# Reading the interface between a minibinder and a STAS domain

The target was a STAS domain-containing protein from Streptomyces, possibly a single domain of it.

Target sequence: MDADAHLPVPPRPPAVVVVQGDMDLDTSAPLAESLLAAAHANPVVVLDTSGITFADSAFLNLLLQAHALTELRIAGPPHQLQRLLEMTGADAVLQLHPTVRAASSAVPLSDREAG

Starting minibinder, 94 residues: SIIIEKVEQIIEIFKKLGNKELEEKLEKHLEEMKNEETAFEGFNAFLQAVDENWDKLSKSDQKEIREHFPKIMKLLVNEEYFFKLIESYREKKQ

Predicted complex (target, then binder):
């Protein structure tokens, strides 16, 4: 499995996890498994939140768990989620982007370590 | 607890609106947060009430509330507080 050492490696797009619907303690359990698995496997994870209709503190806690494991980028938070993050100050902790495209193009934290 | 103290401080800010019905609703959710059986649901109901009334607050009051919530969020992140709350809730369901 070492044959790729001398070939140009195409830029790997960040892993994108898509979530839809209500996100509470019960409904977020399947997402928790897939998101945390992605966070373990990838240095950057984009979470597309544009389909969320409701989010509570269980979802917020899941975001914070993933944030501890990877560079988590939140894409497209709808108004209710954006308000939850704003009111709680989580917007100062989490990396928010208006779209998946913006989140996928963002500069990795490793490129900022010299700053 | 620190979470209850911060919630109490937020409720005091909302009292400035003079809305008695809202004050009673927020106090009810505070009481729910003091019981392990209802604490998770009470906290989420409190957040929803804050959201529904956020735009009624002055910009300076919004800013003050944002200063209280980050300490709650730090507890959720650093002390695994949320897992303890979930475990308490699940033990009650047994």
């Amino acid at each position: 499995m070492d044959a790729d050492a001398h070939l140009p490696v195409p830029p790997r797009p960040p892993a994108v996890v898509v979530v839809q619907g209500d996100m509470d303690l019960d409904t977020s359990a399947p997402l928790a498994e897939s998101l945390l698995a992605a966070a373990h496997a990838n240095p950057v994870v984009v979470l597309d939140t544009s389909g969320i209709t409701f989010a509570d503190s269980a979802f917020l806690n899941l975001l914070l768990q993933a944030h501890a494991l990877t560079e988590l980028r939140i894409a497209g938070p709808p108004h209710q989620l954006q308000r939850l993050l704003e009111m709680t100050g989580a917007d100062a902790v989490l990396q928010l982007h208006p779209t998946v495209r913006a989140a996928s193009s963002a500069v990795p934290l490793s490129d900022r370590e010299a700053g | 607890s620190i979470i209850i103290e911060k919630v109490e401080q937020i409720i005091e800010i909302f009292k400035k609106l003079g809305n008695k019905e809202l004050e009673e609703k927020l106090e009810k959710h505070l009481e729910e947060m003091k019981n392990e059986e209802t604490a998770f649901e009470g906290f989420n109901a409190f957040l929803q009430a804050v959201d529904e009334n956020w735009d009624k607050l002055s910009k300076s009051d919004q800013k003050e509330i944002r200063e209280h919530f980050p300490k709650i969020m730090k507890l959720l992140v650093n002390e695994e507080y949320f897992f303890k709350l979930i475990e308490s809730y699940r033990e009650k369901k047994q």

The target's site was mostly helical. It ran from L25, D56 and S57, across a hydrophobic surface around L60, L64, M87 and T88, to the charged R83, E86 and D91. The binder faced it with helices 3, 4 and 5.

Structures and outcomes alike came from computation, with no assay behind them. Each variant was made from, and compared with, the best design so far, called the parent.

## Helix 3 and its neighbours

The first variant combined N44F and F69I. Binder N44 had rested against target D56 and hydrogen-bonded to S57, while binder F69 had covered target M87 and T88. In summary, the prediction was a large setback. No reliable binding arrangement emerged. Phenylalanine cannot supply asparagine's hydrogen bonds, and isoleucine lacks a broad ring, so either mutation could have been responsible.

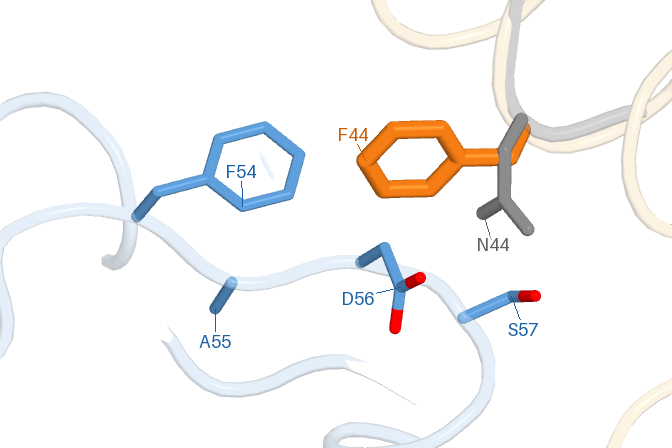
N44F laid onto the parent's pose near target F54, A55, D56 and S57, with the old side chain gray, the new one orange and target residues blue. Here and below, any dashes link polar atoms that lie close in one sampled model; the description keeps to bonds found in a majority of the models.

Next came D51T with R66Q. Binder D51 had touched target M87 and formed a salt bridge with R83; binder R66 had paired with target D91 and hydrogen-bonded to the E86 backbone. Set against the parent, this variant was predicted to bind about equally and was not kept. Both salt bridges vanished, but T51 lay against target R83, L84 and M87, and Q66 retained the backbone bond. New contacts, including a hydrogen bond from binder Q48 to target Q80, may have compensated.

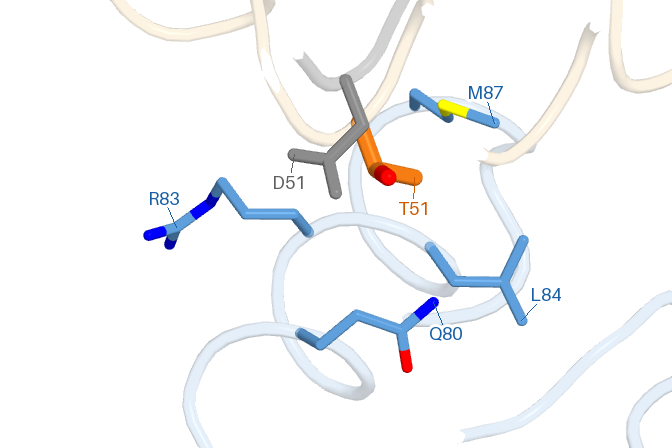
D51T beside target Q80, R83, L84 and M87.

V77K and F82M changed residues that had touched target L64 and N61, respectively. The computed verdict was inconsequential, and the parent stayed. Both replacements kept the same partners, perhaps because their flexible carbon chains offered enough surface for packing.

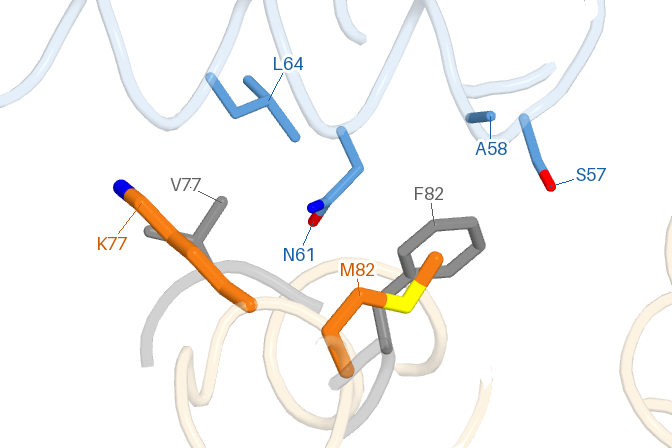
F82M and V77K with target S57, A58, N61 and L64.

F40L came with D55E. Binder F40 had sat against target L25 and A58, and binder D55 had formed a salt bridge with target R83. The pair probably left binding much weaker, according to the prediction. The complex was too uncertain to read contacts from. Leucine may have covered too little surface, or glutamate's extra carbon may have misplaced the charge.

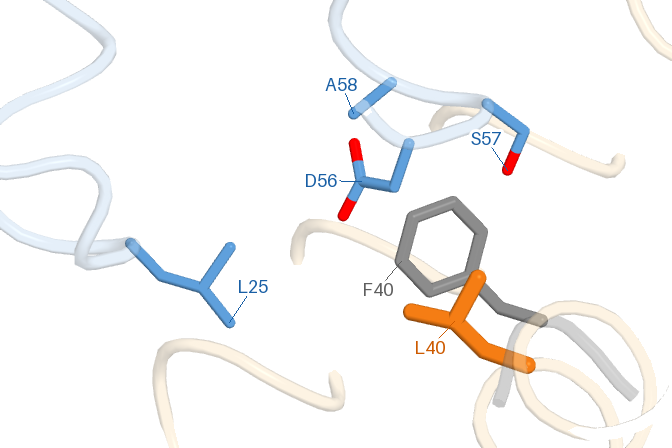
F40L near target L25, D56, S57 and A58.

L47G and M73F altered the hydrophobic middle. Binder L47 had grazed target S57, L84, M87 and T88, while binder M73 had nestled among target L60, L64 and T88. With both introduced, the expected result was severe impairment. The binder could not be placed reliably. Glycine can destabilize a helix, and a rigid ring might not fit where methionine could bend.

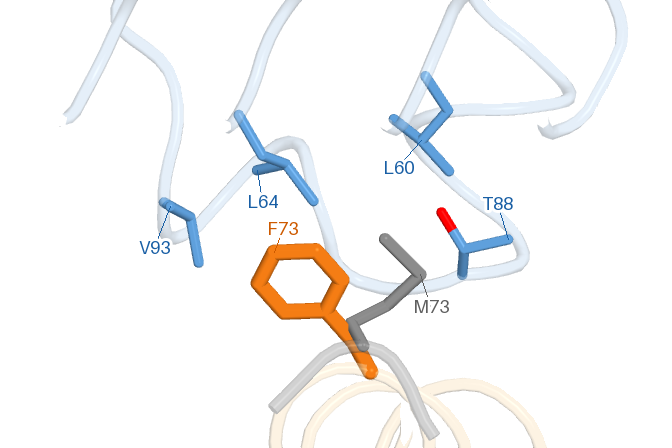
M73F laid onto the parent's pose among target L60, L64, T88 and V93.

F43H was paired with D55E, changing the ring against target S57 and the acid facing target R83. The modelled result amounted to a major setback, with no dependable complex. Histidine's greater polarity might have hurt, but D55E had now appeared in two poor variants and was also suspect.

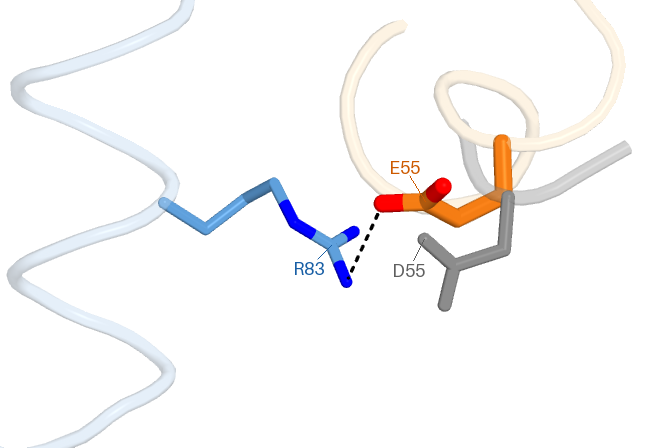
D55E with target R83.

F40W and F43N replaced the rings that had met target L25, A58 and S57. Compared with the parent, this was predicted to be a far weaker binder. Its placement was unresolved. Tryptophan may have crowded the site, or the small, polar asparagine may have given up useful packing.

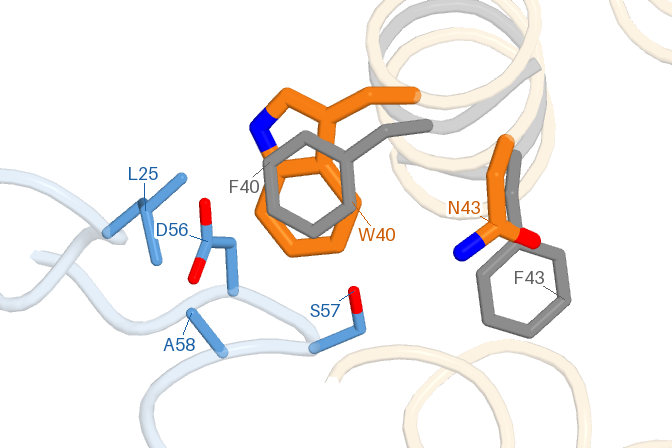
F40W and F43N laid onto the parent's pose near target L25, D56, S57 and A58.

M73A and V77P changed helix 4 residues that had shared target L64, with M73 also reaching target L60 and T88. The computed verdict was strongly detrimental, and no trustworthy interface remained. Alanine plausibly left a cavity, while proline, lacking a backbone amide hydrogen, could have distorted the helix.

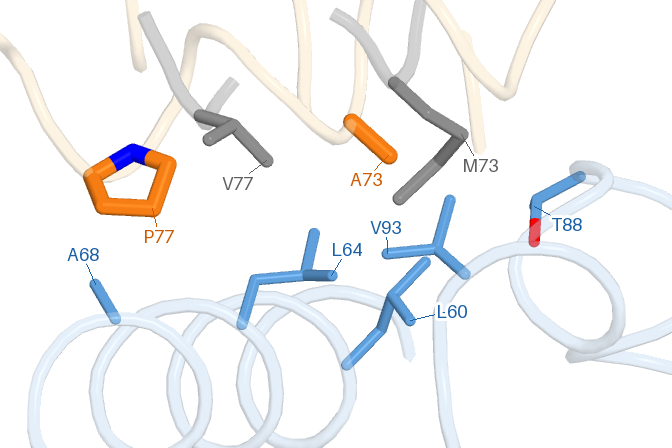
M73A and V77P facing target L60, L64, A68, T88 and V93.

## Around target D56, S57 and M87

F40Y and F82Y, still made on the starting design, added hydroxyls to rings that had touched target L25 and A58, and target N61, respectively. The prediction suggested tighter binding, and this variant became the parent. Y40 preserved its packing and added hydrogen bonds to target D56 and the L25 backbone, whereas Y82 simply stayed against target N61. That made Y40 the likelier contributor, although neither mutation was tested alone.

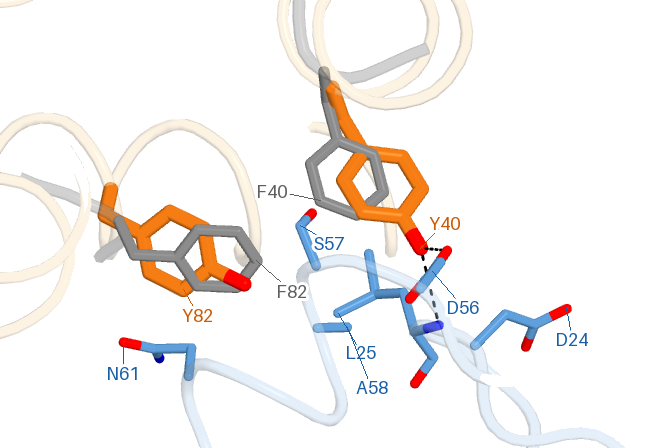
F40Y and F82Y with target D24, L25, D56, S57, A58 and N61.

F43L and I65F followed. Binder F43 had leaned on target S57, and binder I65 had only brushed target M87. With these introduced, predicted binding was essentially unchanged, and neither was retained. L43 still met target S57, while F65 settled against target M87 as binder F69 lost that contact. This looked like one ring standing in for another, and suggested that position 43 need not be aromatic.

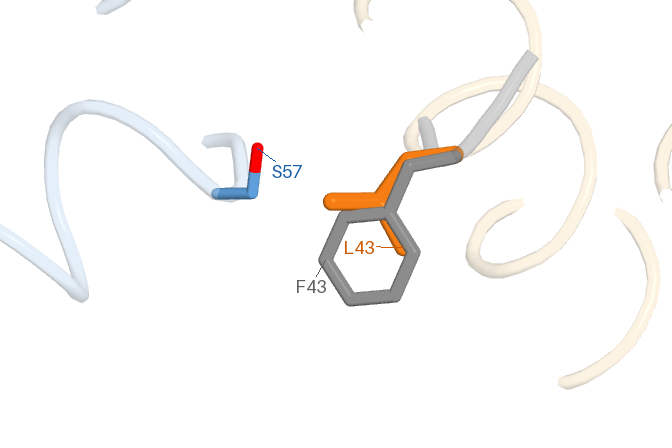
F43L beside target S57.

R66I came with L76H. Binder R66 had engaged target D91 and the E86 backbone, while binder L76 had scarcely reached target N61. In sum, a large setback was predicted, without a credible bound arrangement. Unlike the earlier glutamine, isoleucine had no side-chain donor for the backbone bond, which may have mattered. Histidine could also have disturbed the binder's own packing.

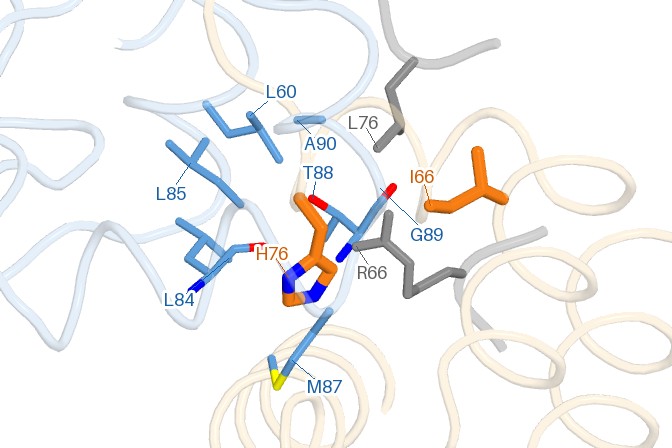
R66I and L76H laid onto the parent's pose near target L60, L84, L85, M87, T88, G89 and A90.

N44R and L76V replaced an asparagine hydrogen-bonded to target D56 and S57 and the leucine skirting target N61. Against the parent, the variant was modelled as much weaker. Its contacts could not be assigned. Arginine might seem suited to an acidic neighbour, but was perhaps too long here. Both replacements of N44 fared badly, though each had a companion mutation.

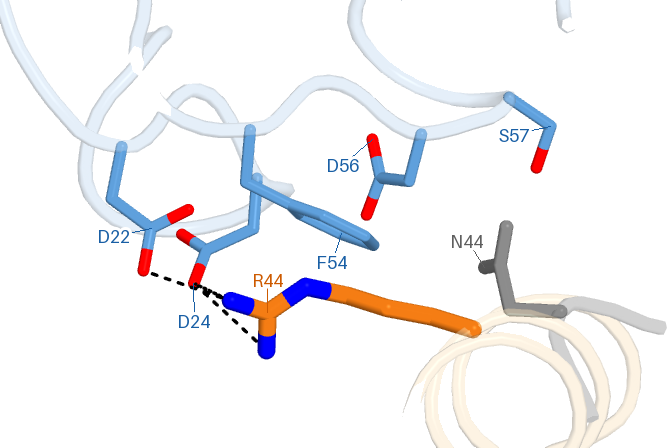
N44R near target D22, D24, F54, D56 and S57.

## The edge at target R83

D51S was combined with V77K. Binder D51 had touched target M87 and held R83 through a salt bridge and a backbone hydrogen bond; binder V77 had rested on target L64. The computed verdict was beneficial, and both mutations entered the parent. S51 kept the M87 contact without the salt bridge, and K77 only skimmed target N61, L64 and A68. Binder L47 and R66 now packed against target M87, so the smaller serine may have allowed a closer fit, though K77 could have contributed.

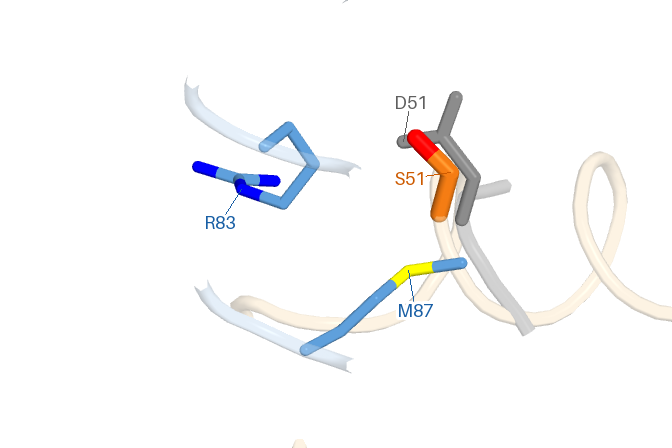
D51S with target R83 and M87.

S51E and K77T then changed that serine on target M87 and the lightly engaged lysine. Binding was probably about as tight, by the prediction, so the parent remained. E51 contacted target R83 and M87 and hydrogen-bonded to Q80, while T77 stayed peripheral. Small size was apparently not the only solution at position 51, since a longer side chain could find another partner.

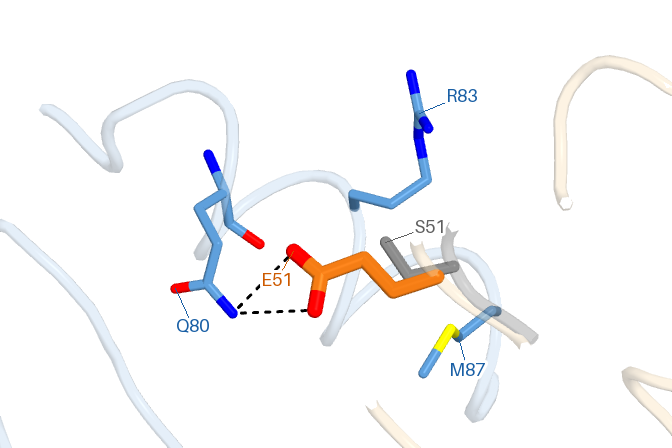
S51E with target Q80, R83 and M87.

Q48K and S51D changed a glutamine that had grazed target F54 and, again, the serine against target M87. With both introduced, binding was expected to be impaired, and the variant was dropped. D51 recovered its salt bridge to target R83, but binder L47 and R66 lost their packing on target M87, and K48 found no lasting partner. New polar contacts elsewhere, including binder K93 with target D26, apparently did not compensate. Lost packing could have explained this, as could the added positive charge at position 48.

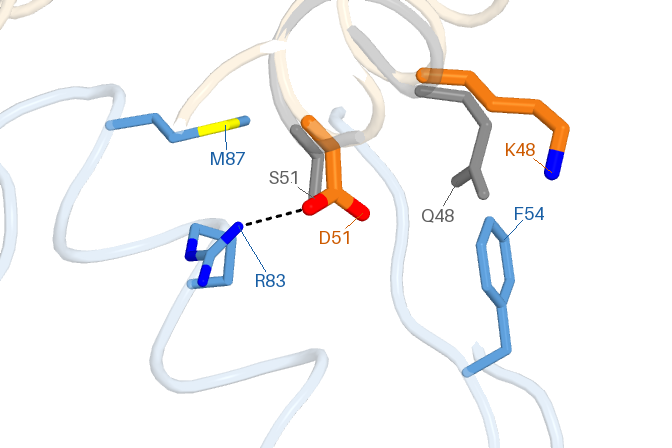
S51D and Q48K near target F54, R83 and M87.

## Helices 4 and 5 at target T88 and N61

P70G was paired with Y82M. Binder P70 had lightly touched target T88, and Y82 had no consistent contact in this parent. In summary, the prediction was an improvement, and both were kept. G70 formed a backbone-to-backbone hydrogen bond with target T88, and M82 lay against target N61. Replacing proline frees a backbone amide to donate a hydrogen bond, a plausible source of the gain, although the two mutations were not separated.

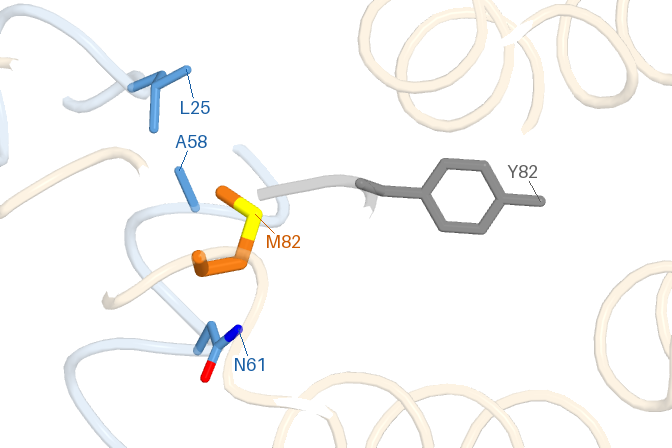
Y82M near target L25, A58 and N61, with the old binder laid onto the new pose.

## The whole interface

That last variant was the best overall, predicted to bind far better than the start, with a confidently modelled interface. It carried F40Y, D51S, P70G, V77K and F82M relative to the starting design.

Final sequence: SIIIEKVEQIIEIFKKLGNKELEEKLEKHLEEMKNEETAYEGFNAFLQAVSENWDKLSKSDQKEIREHFGKIMKLLKNEEYMFKLIESYREKKQ

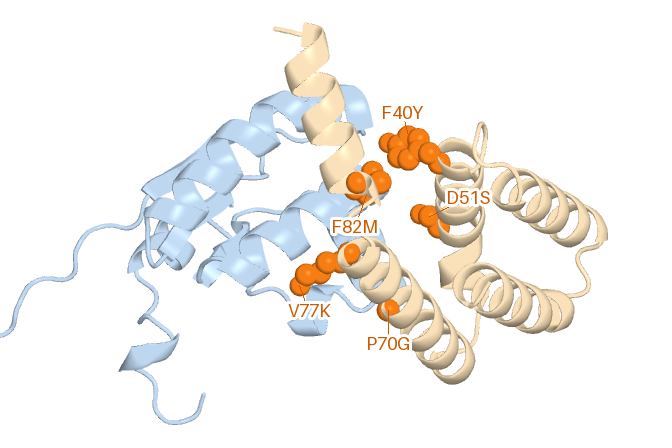
The final complex, with the target pale blue, the binder pale orange and side chains that differ from the start as orange spheres.

The predictions favored hydrophobic packing bordered by well-placed hydrogen bonds. Near target L25, D56 and S57, that meant tyrosine at binder position 40, asparagine at 44 and a hydrophobe such as phenylalanine or leucine at 43. Binder V50, W54 and F69 covered target M87, flexible binder M73 met target L60 and T88, and binder I86 touched target L25; positions 50, 54 and 86 were never varied.

They also favored a hydrogen-bond donor at binder position 66, glycine at 70, aspartate at 55, and serine or glutamate over aspartate at 51. Positions 77 and 82 accepted several side chains. Changes to avoid were bulky replacements at 44, leucine or tryptophan at 40, polar residues at 43, glutamate at 55, isoleucine at 66, alanine or phenylalanine at 73, and glycine at 47 or proline at 77. Lysine at 48 and replacements of F69 or L76 were also suspect. Because every variant carried two mutations, each preference remained an inference from pairs.